# An antibody Fv against a helix-turn-helix protein from Providencia

A small helical protein poses an awkward chemical problem: its surface mixes charged and polar groups with short stretches of hydrocarbon. A binder has to bury the nonpolar parts while replacing the hydrogen bonds that the polar parts made with water. Here the target was a DNA-binding helix-turn-helix protein from Providencia, possibly just one domain of it, and the binder was an antibody Fv.

Target sequence: MNERKPNNLSLGKFIQKERLARQMTTTEIAQAISVSERVYSHYEEGSVSIYIEHLVALSSILKIDLQLFFDAYLNPEK

Starting heavy and light chains: VH: EVQLLESGGGLVQPGGSLRLSCAASGFDLKSYNTNWVRQAPGKGLEWVSSIRAFIGSTYYADSLKGRFTISRDNSKNTLYLQMNSLRAEDTAVYYCARGPNSRTAIWGQGTLVTVSS VL: QSVLTQPPSASGTPGQRVTISCTGTSSDTELLDLVSWYQQLPGTAPKLLIYGVDERPSGVPNRFSGSKSGTSASLAISGLRSEDFADYYCGTVDKTTAAVVFGGGTRLEIK

Backbone model:
Amino acid sequence: MNERKPNNLSLGKFIQKERLARQMTTTEIAQAISVSERVYSHYEEGSVSIYIEHLVALSSILKIDLQLFFDAYLNPEK
Amino acid sequence: EVQLLESGGGLVQPGGSLRLSCAASGFDLKSYNTNWVRQAPGKGLEWVSSIRAFIGSTYYADSLKGRFTISRDNSKNTLYLQMNSLRAEDTAVYYCARGPNSRTAIWGQGTLVTVSS
Amino acid sequence: QSVLTQPPSASGTPGQRVTISCTGTSSDTELLDLVSWYQQLPGTAPKLLIYGVDERPSGVPNRFSGSKSGTSASLAISGLRSEDFADYYCGTVDKTTAAVVFGGGTRLEIK
Repeated sequence: MNERKPNNLSLGKFIQKERLARQMTTTEIAQAISVSERVYSHYEEGSVSIYIEHLVALSSILKIDLQLFFDAYLNPEK
Repeated sequence: EVQLLESGGGLVQPGGSLRLSCAASGFDLKSYNTNWVRQAPGKGLEWVSSIRAFIGSTYYADSLKGRFTISRDNSKNTLYLQMNSLRAEDTAVYYCARGPNSRTAIWGQGTLVTVSS
Repeated sequence: QSVLTQPPSASGTPGQRVTISCTGTSSDTELLDLVSWYQQLPGTAPKLLIYGVDERPSGVPNRFSGSKSGTSASLAISGLRSEDFADYYCGTVDKTTAAVVFGGGTRLEIK
């Protein structure tokens, strides 16, 4: 299901920024949250809605409070 | 509380070897990307090497490839930098840093390496 | 190889505002999207002031701010205080190689 809504795009950009700042590749982070690299890439692109279980895993892997993901999702002009 | 503490610096002659250690406390090293960054006296910061969270892939500055080796011992929660074939230009304070470009950045206080005859 | 260029020095008057620039090459417009800023007080380790262009970590005063325009990023310090006399570095992560890149540093002097 494609959710190329501004909210999904904003969240995807936030996730990408935080991954890159941590010097992580898409392969590494996809493996860490147990998804394929293609599924993970869709999350960063904002082309599909992220499952809550994967967002929680990203919170743990990236060491980011879950609230910051929701802030990014809810404020798409960023 | 989270902390990084470097050790192993000292005086060494050109061509010599030295192993630096960085002990981490308050967090697991394997869960973060960690880096060595050096600063020659009176000069700026220079990235040396990194080891990645989880998988442990290693990366090095081009000019240092082949002489320095980064490693991590997860059971001791300690990062290492093995420096071989040392040269005068390697004289610097060596810092270990957790994800220096991210919100979770932490730096140690550094350890001085002096390479001199 | 990515290069970040900073002026070697800057100066300001206490209470005023100063900016420090960090310029990347024109061929890598995304390089500055990840720019961070560090303060290094004499004899101490660097400290993160700003990451991701304009985000302040907890504990960093709001008189420090970051911005980006084109191939240049800026650190601004308003209400300049004597404790702000230090060296300032910009840094980034190369998106392709994952290498950390630092600018040459700017020494902020009090006039």

All structures and outcomes below are model predictions, untested by experiment. Numbering is sequential along each chain rather than following an antibody scheme. Binder residues are marked heavy or light, and unmarked residues belong to the target. Each step edited the running best, initially the starting design, and was compared with it.

## The heavy-chain loops

Step 1 tried heavy N33E/Y59S/P100S/R103N, and the variant was predicted to bind the target worse. The edits spanned all three heavy-chain binding loops (CDRs), adding an acid and removing an aromatic ring, a rigid proline and a positive charge. Neither the start nor the variant could be placed reliably on the target, so contacts offered no explanation.

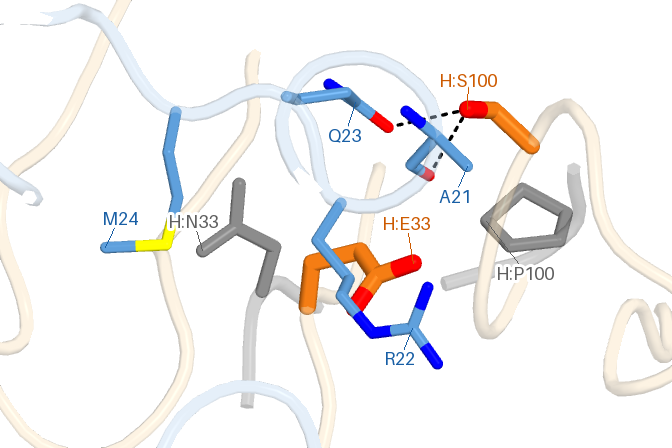
Heavy N33E/P100S with target A21, R22, Q23 and M24; in the close-ups, old side chains are gray, new ones orange and target residues blue. These views use one predicted model apiece and draw its polar contacts as dashes; the text follows the consensus of the predictions, so the two can differ.

Step 2 made heavy I55M/S57E/R103Y and light Y51W, and the predicted effect was a looser hold. Methionine and an acid entered CDR-H2, tyrosine entered CDR-H3, and a light-chain framework ring grew larger. Aromatics can bury a broad surface, but the binding geometry remained uncertain and the variant was dropped.

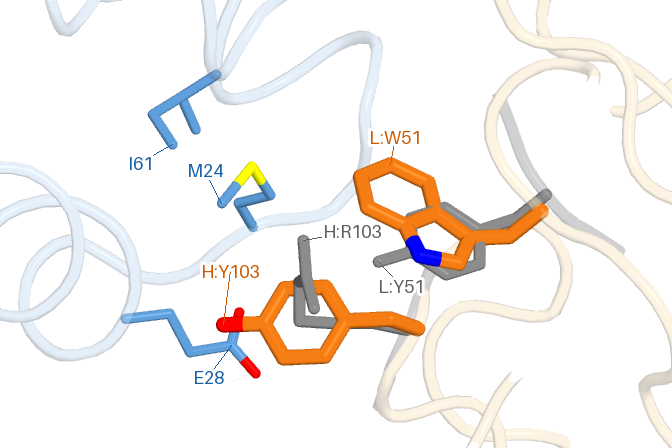
Heavy R103Y and light Y51W with target M24, E28 and I61, the old binder laid onto the new pose.

With heavy S102N/R103G in step 3, the binder was expected to bind less tightly. Both edits lay in CDR-H3. Glycine lets a loop adopt more shapes, which can make it costlier to order on binding, but without a trustworthy pose that was only a possibility.

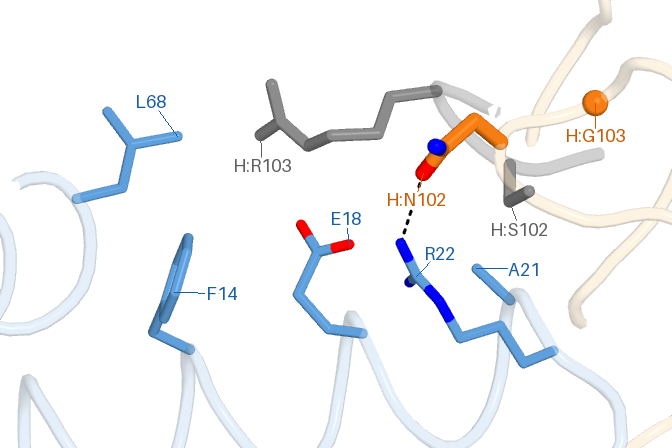
Heavy S102N/R103G with target F14, E18, A21, R22 and L68.

Step 4, heavy I55L/S57F, diminished the predicted affinity. It reshaped one hydrophobic side chain in CDR-H2 and replaced a small hydroxyl-bearing one with a phenyl ring. The extra nonpolar surface produced no settled pose, and the start remained the running best.

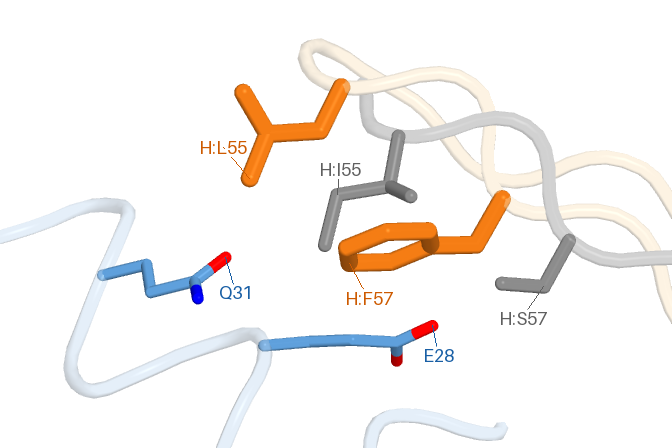
Heavy I55L/S57F with target E28 and Q31.

## Where the heavy and light loops meet

As a result of heavy Y59F and light G52N/A98P in step 5, computed affinity decreased. The edits removed a hydroxyl from CDR-H2 and restricted the backbone in CDR-L2 and CDR-L3. Again there were no dependable contacts to interpret.

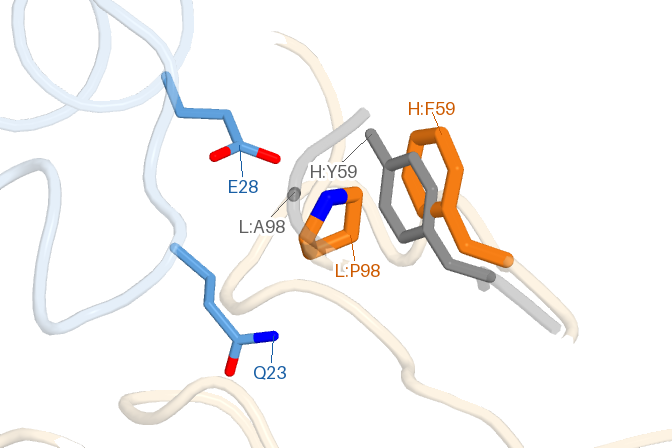
Light A98P and heavy Y59F with target Q23 and E28.

The step 6 variant, heavy N33Y/R52N/N101G/R103N, was also predicted to bind worse. It gave up arginines in CDR-H2 and CDR-H3, added a ring to CDR-H1 and put glycine in CDR-H3. Its placement on the target stayed unresolved, and the edits were discarded.

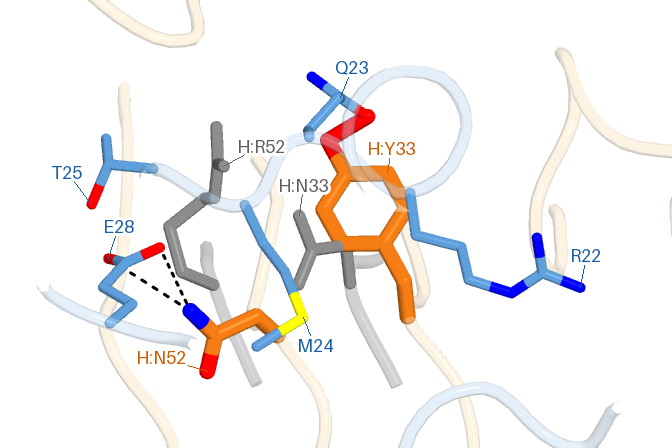
Heavy R52N/N33Y with target R22, Q23, M24, T25 and E28.

Step 7 made heavy N101L/S102T and light L34V, and the predicted hold became far tighter. A well-defined pose appeared. In CDR-H3, heavy L101 rested on A21 and heavy T102 lay against A21 and R22, while light V34 in CDR-L1 met K17. These target residues share a helix, where alanine's methyl group and the hydrocarbon stems of lysine and arginine offer nonpolar surface. Leucine and the added methyl of threonine plausibly suited it better than asparagine and serine had, though no edit was tested alone. This variant became the running best.

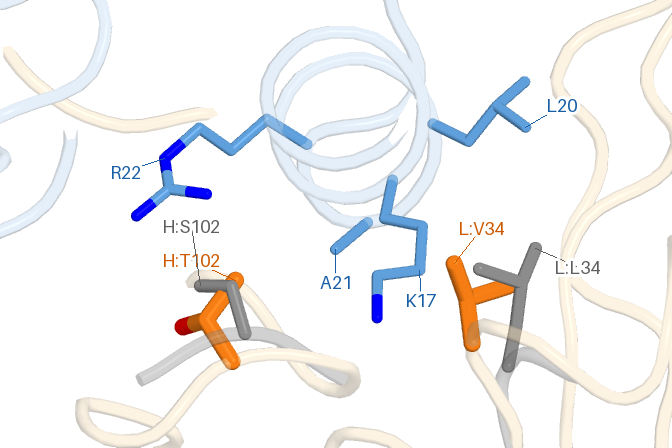
Light L34V and heavy S102T with target K17, L20, A21 and R22.

With heavy N33D and light D33E/A98T in step 8, the binder was expected to bind far less tightly, and the pose became uncertain. Before the edits, heavy N33 had leaned on R22 and hydrogen-bonded to Q23, in the loop following the helix. Light A98 had also touched Q23 and bonded to it through the backbone, and light D33 had lain against K17. Aspartate lacks the amide's hydrogen-bond donor and threonine is bulkier than alanine, so the fit around Q23 may have suffered. The edits were dropped.

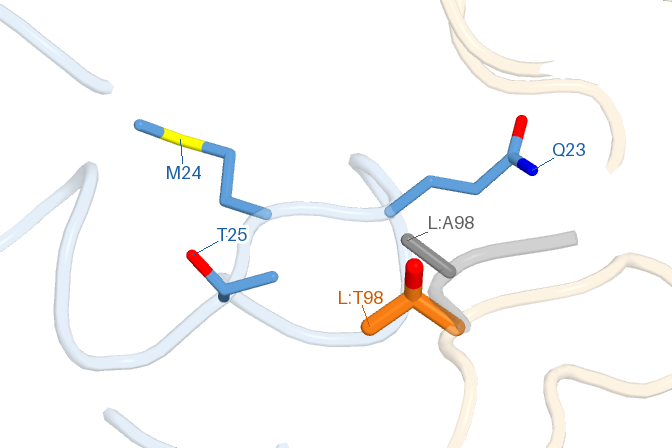
Light A98T with target Q23, M24 and T25.

Step 9, heavy S31R/P100G and light A98N, greatly diminished the predicted affinity and likewise left no reliable pose. In the running best, heavy S31 made a backbone hydrogen bond with K63, heavy P100 grazed Q23, and light A98 sat against that same glutamine. Arginine near a lysine, a more flexible CDR-H3 and a larger residue beside Q23 were all plausible liabilities, which this step could not separate.

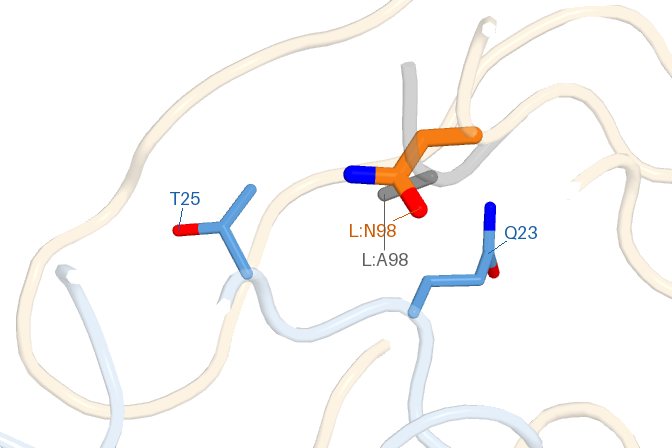
Light A98N with target Q23 and T25.

## CDR-H1, CDR-H2 and their neighbours

As a result of heavy N33S/A53P/S57N and light P57A in step 10, computed affinity increased. Heavy S57 had only brushed E28, whereas heavy N57 lay against it and formed a hydrogen bond. An amide reaches farther than serine's hydroxyl and is a good donor to a carboxylate, so this may have helped. Heavy P53 gained a faint contact with M24, and light position 57 stayed clear of the target.

There were costs too. Heavy S33 touched Q23 but lacked the asparagine's hydrogen bond to it and contact with R22, and light V93 left Q23. The whole set was carried forward.

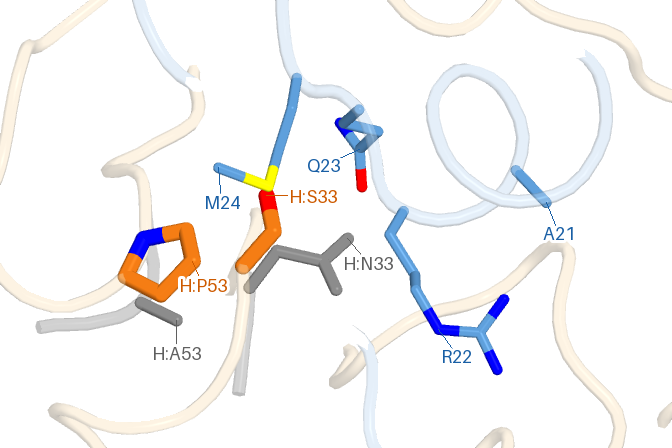
Heavy N33S/A53P with target A21, R22, Q23 and M24.

The step 11 variant, heavy Y32R/P53F and light V34A, was predicted to bind far worse and could no longer be positioned with confidence. Heavy Y32 had lain against K63, heavy P53 had skimmed M24, and light V34 had by then covered K17, L20 and A21. A tyrosine ring is a natural partner for lysine, while arginine brings a like charge. Phenylalanine may also have crowded M24, and alanine offered the helix less surface. None of the edits was kept.

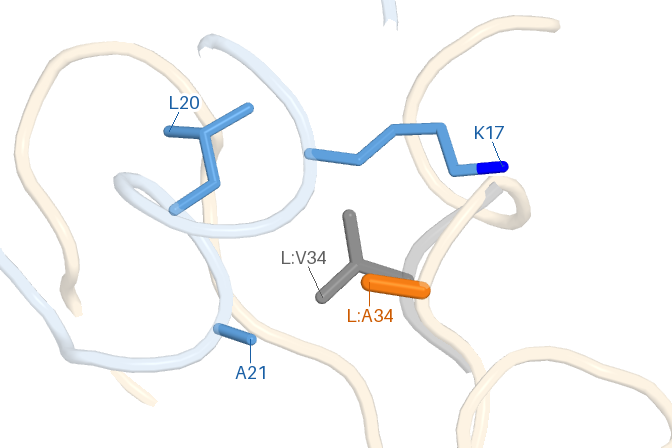
Light V34A with target K17, L20 and A21, the variant laid onto the earlier design's pose.

Step 12 made heavy S31R/R52M/P53A and light D33M, and the predicted hold was far looser. Heavy R52 had tied two parts of the site together, hydrogen-bonding to the backbone of Q23 and forming a salt bridge with E28. Methionine still touched both residues but could supply neither polar interaction. Heavy R31 lacked the serine's backbone bond to K63, heavy Y32 also lost that lysine, and heavy A53 grazed E28 instead of M24.

Light M33 extended its contact from K17 to Q16, and heavy S33 and S50 gained hydrogen bonds with Q23. These gains apparently did not cover the losses, and the variant was set aside.

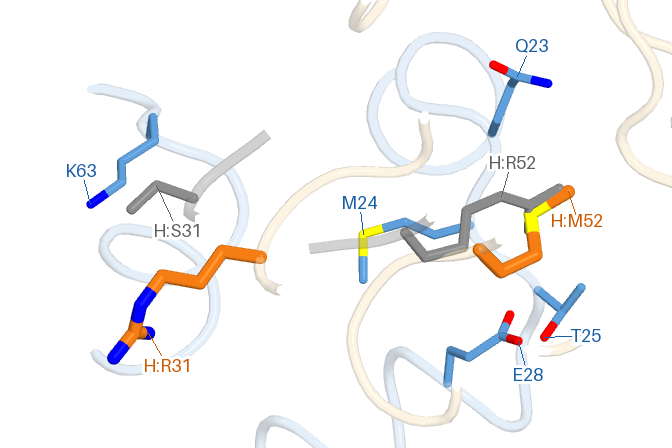
Heavy R52M/S31R with target Q23, M24, T25, E28 and K63.

With heavy Y32Q/N57R and light A98V in step 13, the binder was expected to bind far less tightly. Heavy R57 replaced the asparagine's hydrogen bond to E28 with a salt bridge. Light V98 traded M24 for T25 and made a backbone bond to Q23, and heavy S50 bonded to Q23 too. However, heavy Q32 no longer touched K63, and heavy S31 lost its bond there. Heavy S33 also left Q23, and heavy N35 lost its hydrogen bond to it. As in step 12, a large predicted loss accompanied the release of K63, suggesting that this contact mattered. The running best was unchanged.

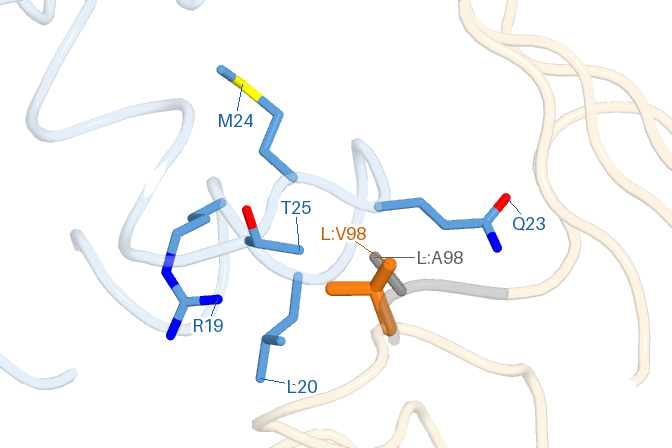
Light A98V with target R19, L20, Q23, M24 and T25.

## The third loops and the surrounding rim

Step 14, heavy T34M/I55A/G99Q and light D94E, improved the predicted affinity and became the running best. Heavy G99 in CDR-H3 had made no lasting contact, but glutamine reached R22, and heavy S33 gained a hydrogen bond to that arginine's backbone. Fuller coverage of the end of the helix was a plausible reason for the gain. Heavy A55 kept only a trace of the isoleucine's contact with Q31, suggesting that this contact was dispensable. Heavy M34 stayed away from the target, and light E94 just brushed L20, as the aspartate had.

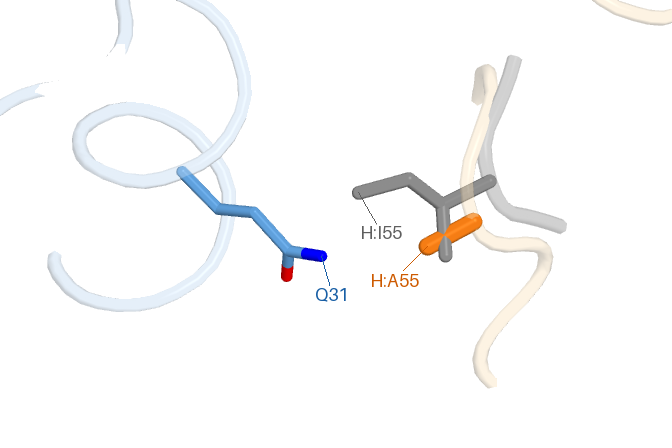
Heavy I55A with target Q31.

As a result of heavy R103P and light A99T in step 15, computed affinity increased, and both edits were kept. Neither position touched the target steadily, before or after. Elsewhere, heavy Y59 settled against E28, while light V34 lost L20 and A21. These shifts did not clearly explain the gain. Proline may have steadied CDR-H3, since the asparagine, tyrosine and glycine tried there had all appeared in variants predicted to be weaker, although those had different backgrounds and companion edits.

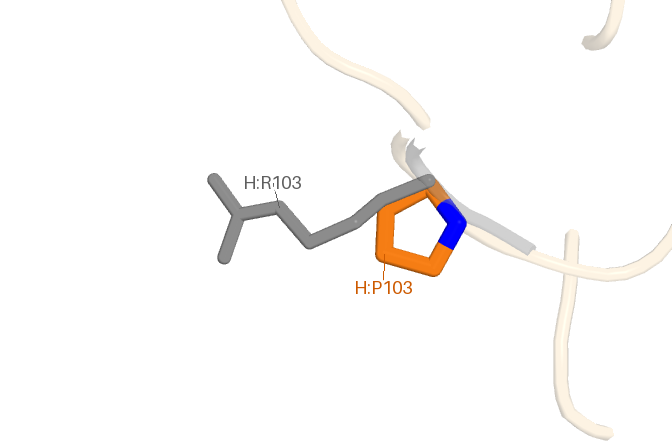
Heavy R103P, with no target residue close enough to be drawn.

The step 16 variant, heavy S31E/N35F/L101F and light A98P, was predicted to bind worse and was dropped. Heavy E31 exchanged a backbone bond to K63 for a salt bridge, and heavy F101 met A21 as leucine had. Heavy F35 touched Q23 but could not reproduce the asparagine's hydrogen bond. Light P98 made a backbone bond to Q23 and shifted its packing from Q23 and M24 to T25.

Heavy R52 gained M24, light V34 regained L20 and light V93 reached Q23, while heavy S33 lost Q23 and heavy P53 lost M24. Covering a glutamine while removing its polar partner may have cost more than the new salt bridge returned.

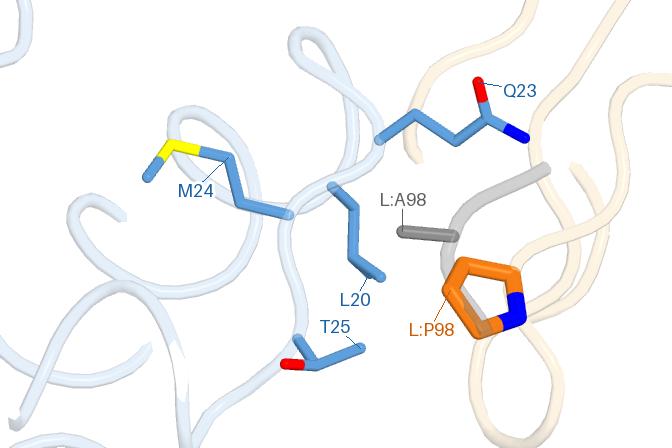
Light A98P with target L20, Q23, M24 and T25.

## The whole interface

The best design overall came from step 15. It carried heavy N33S/T34M/A53P/I55A/S57N/G99Q/N101L/S102T/R103P and light L34V/P57A/D94E/A99T, had a confidently modelled interface, and was predicted to bind far better than the start.

Final heavy and light chains: VH: EVQLLESGGGLVQPGGSLRLSCAASGFDLKSYSMNWVRQAPGKGLEWVSSIRPFAGNTYYADSLKGRFTISRDNSKNTLYLQMNSLRAEDTAVYYCARQPLTPTAIWGQGTLVTVSS VL: QSVLTQPPSASGTPGQRVTISCTGTSSDTELLDVVSWYQQLPGTAPKLLIYGVDERASGVPNRFSGSKSGTSASLAISGLRSEDFADYYCGTVEKTTATVVFGGGTRLEIK

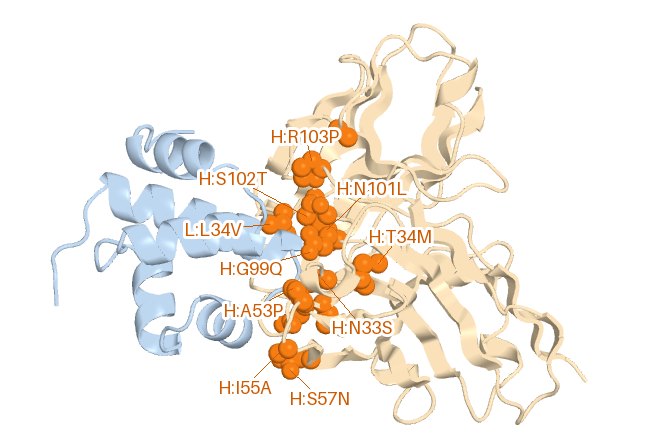
The whole final complex, with the target pale blue, the binder pale orange and side chains that differ from the start as orange spheres.

Because edits always came in groups, preferences at single positions remain inferences. Along the helix from K17 to R22, the predictions favor moderately sized, uncharged side chains: light V34 at K17, light V93 at L20, and heavy L101, T102 and Q99 over A21 and R22.

Around Q23 they favor compact residues and polar partners. Heavy N35 bonded to that glutamine, heavy S33 touched it while bonding to the backbone of R22, and light A98 and V100 enclosed it, with heavy P53 on neighbouring M24. At E28 they favor hydrogen-bond donors, namely heavy N57 and Y59, together with heavy R52, whose long cationic side chain also reached the backbone of Q23. At the other edge they favor aromatics, heavy F54 on I61 and heavy Y32 on K63, supported by the backbone bond from heavy S31.

The predictions argue against enlarging light A98, placing an acid at heavy position 33 or arginine at heavy position 31, and giving up heavy Y32, N35 or R52. They also disfavor gaining a salt bridge at the expense of the existing fit around Q23 and K63.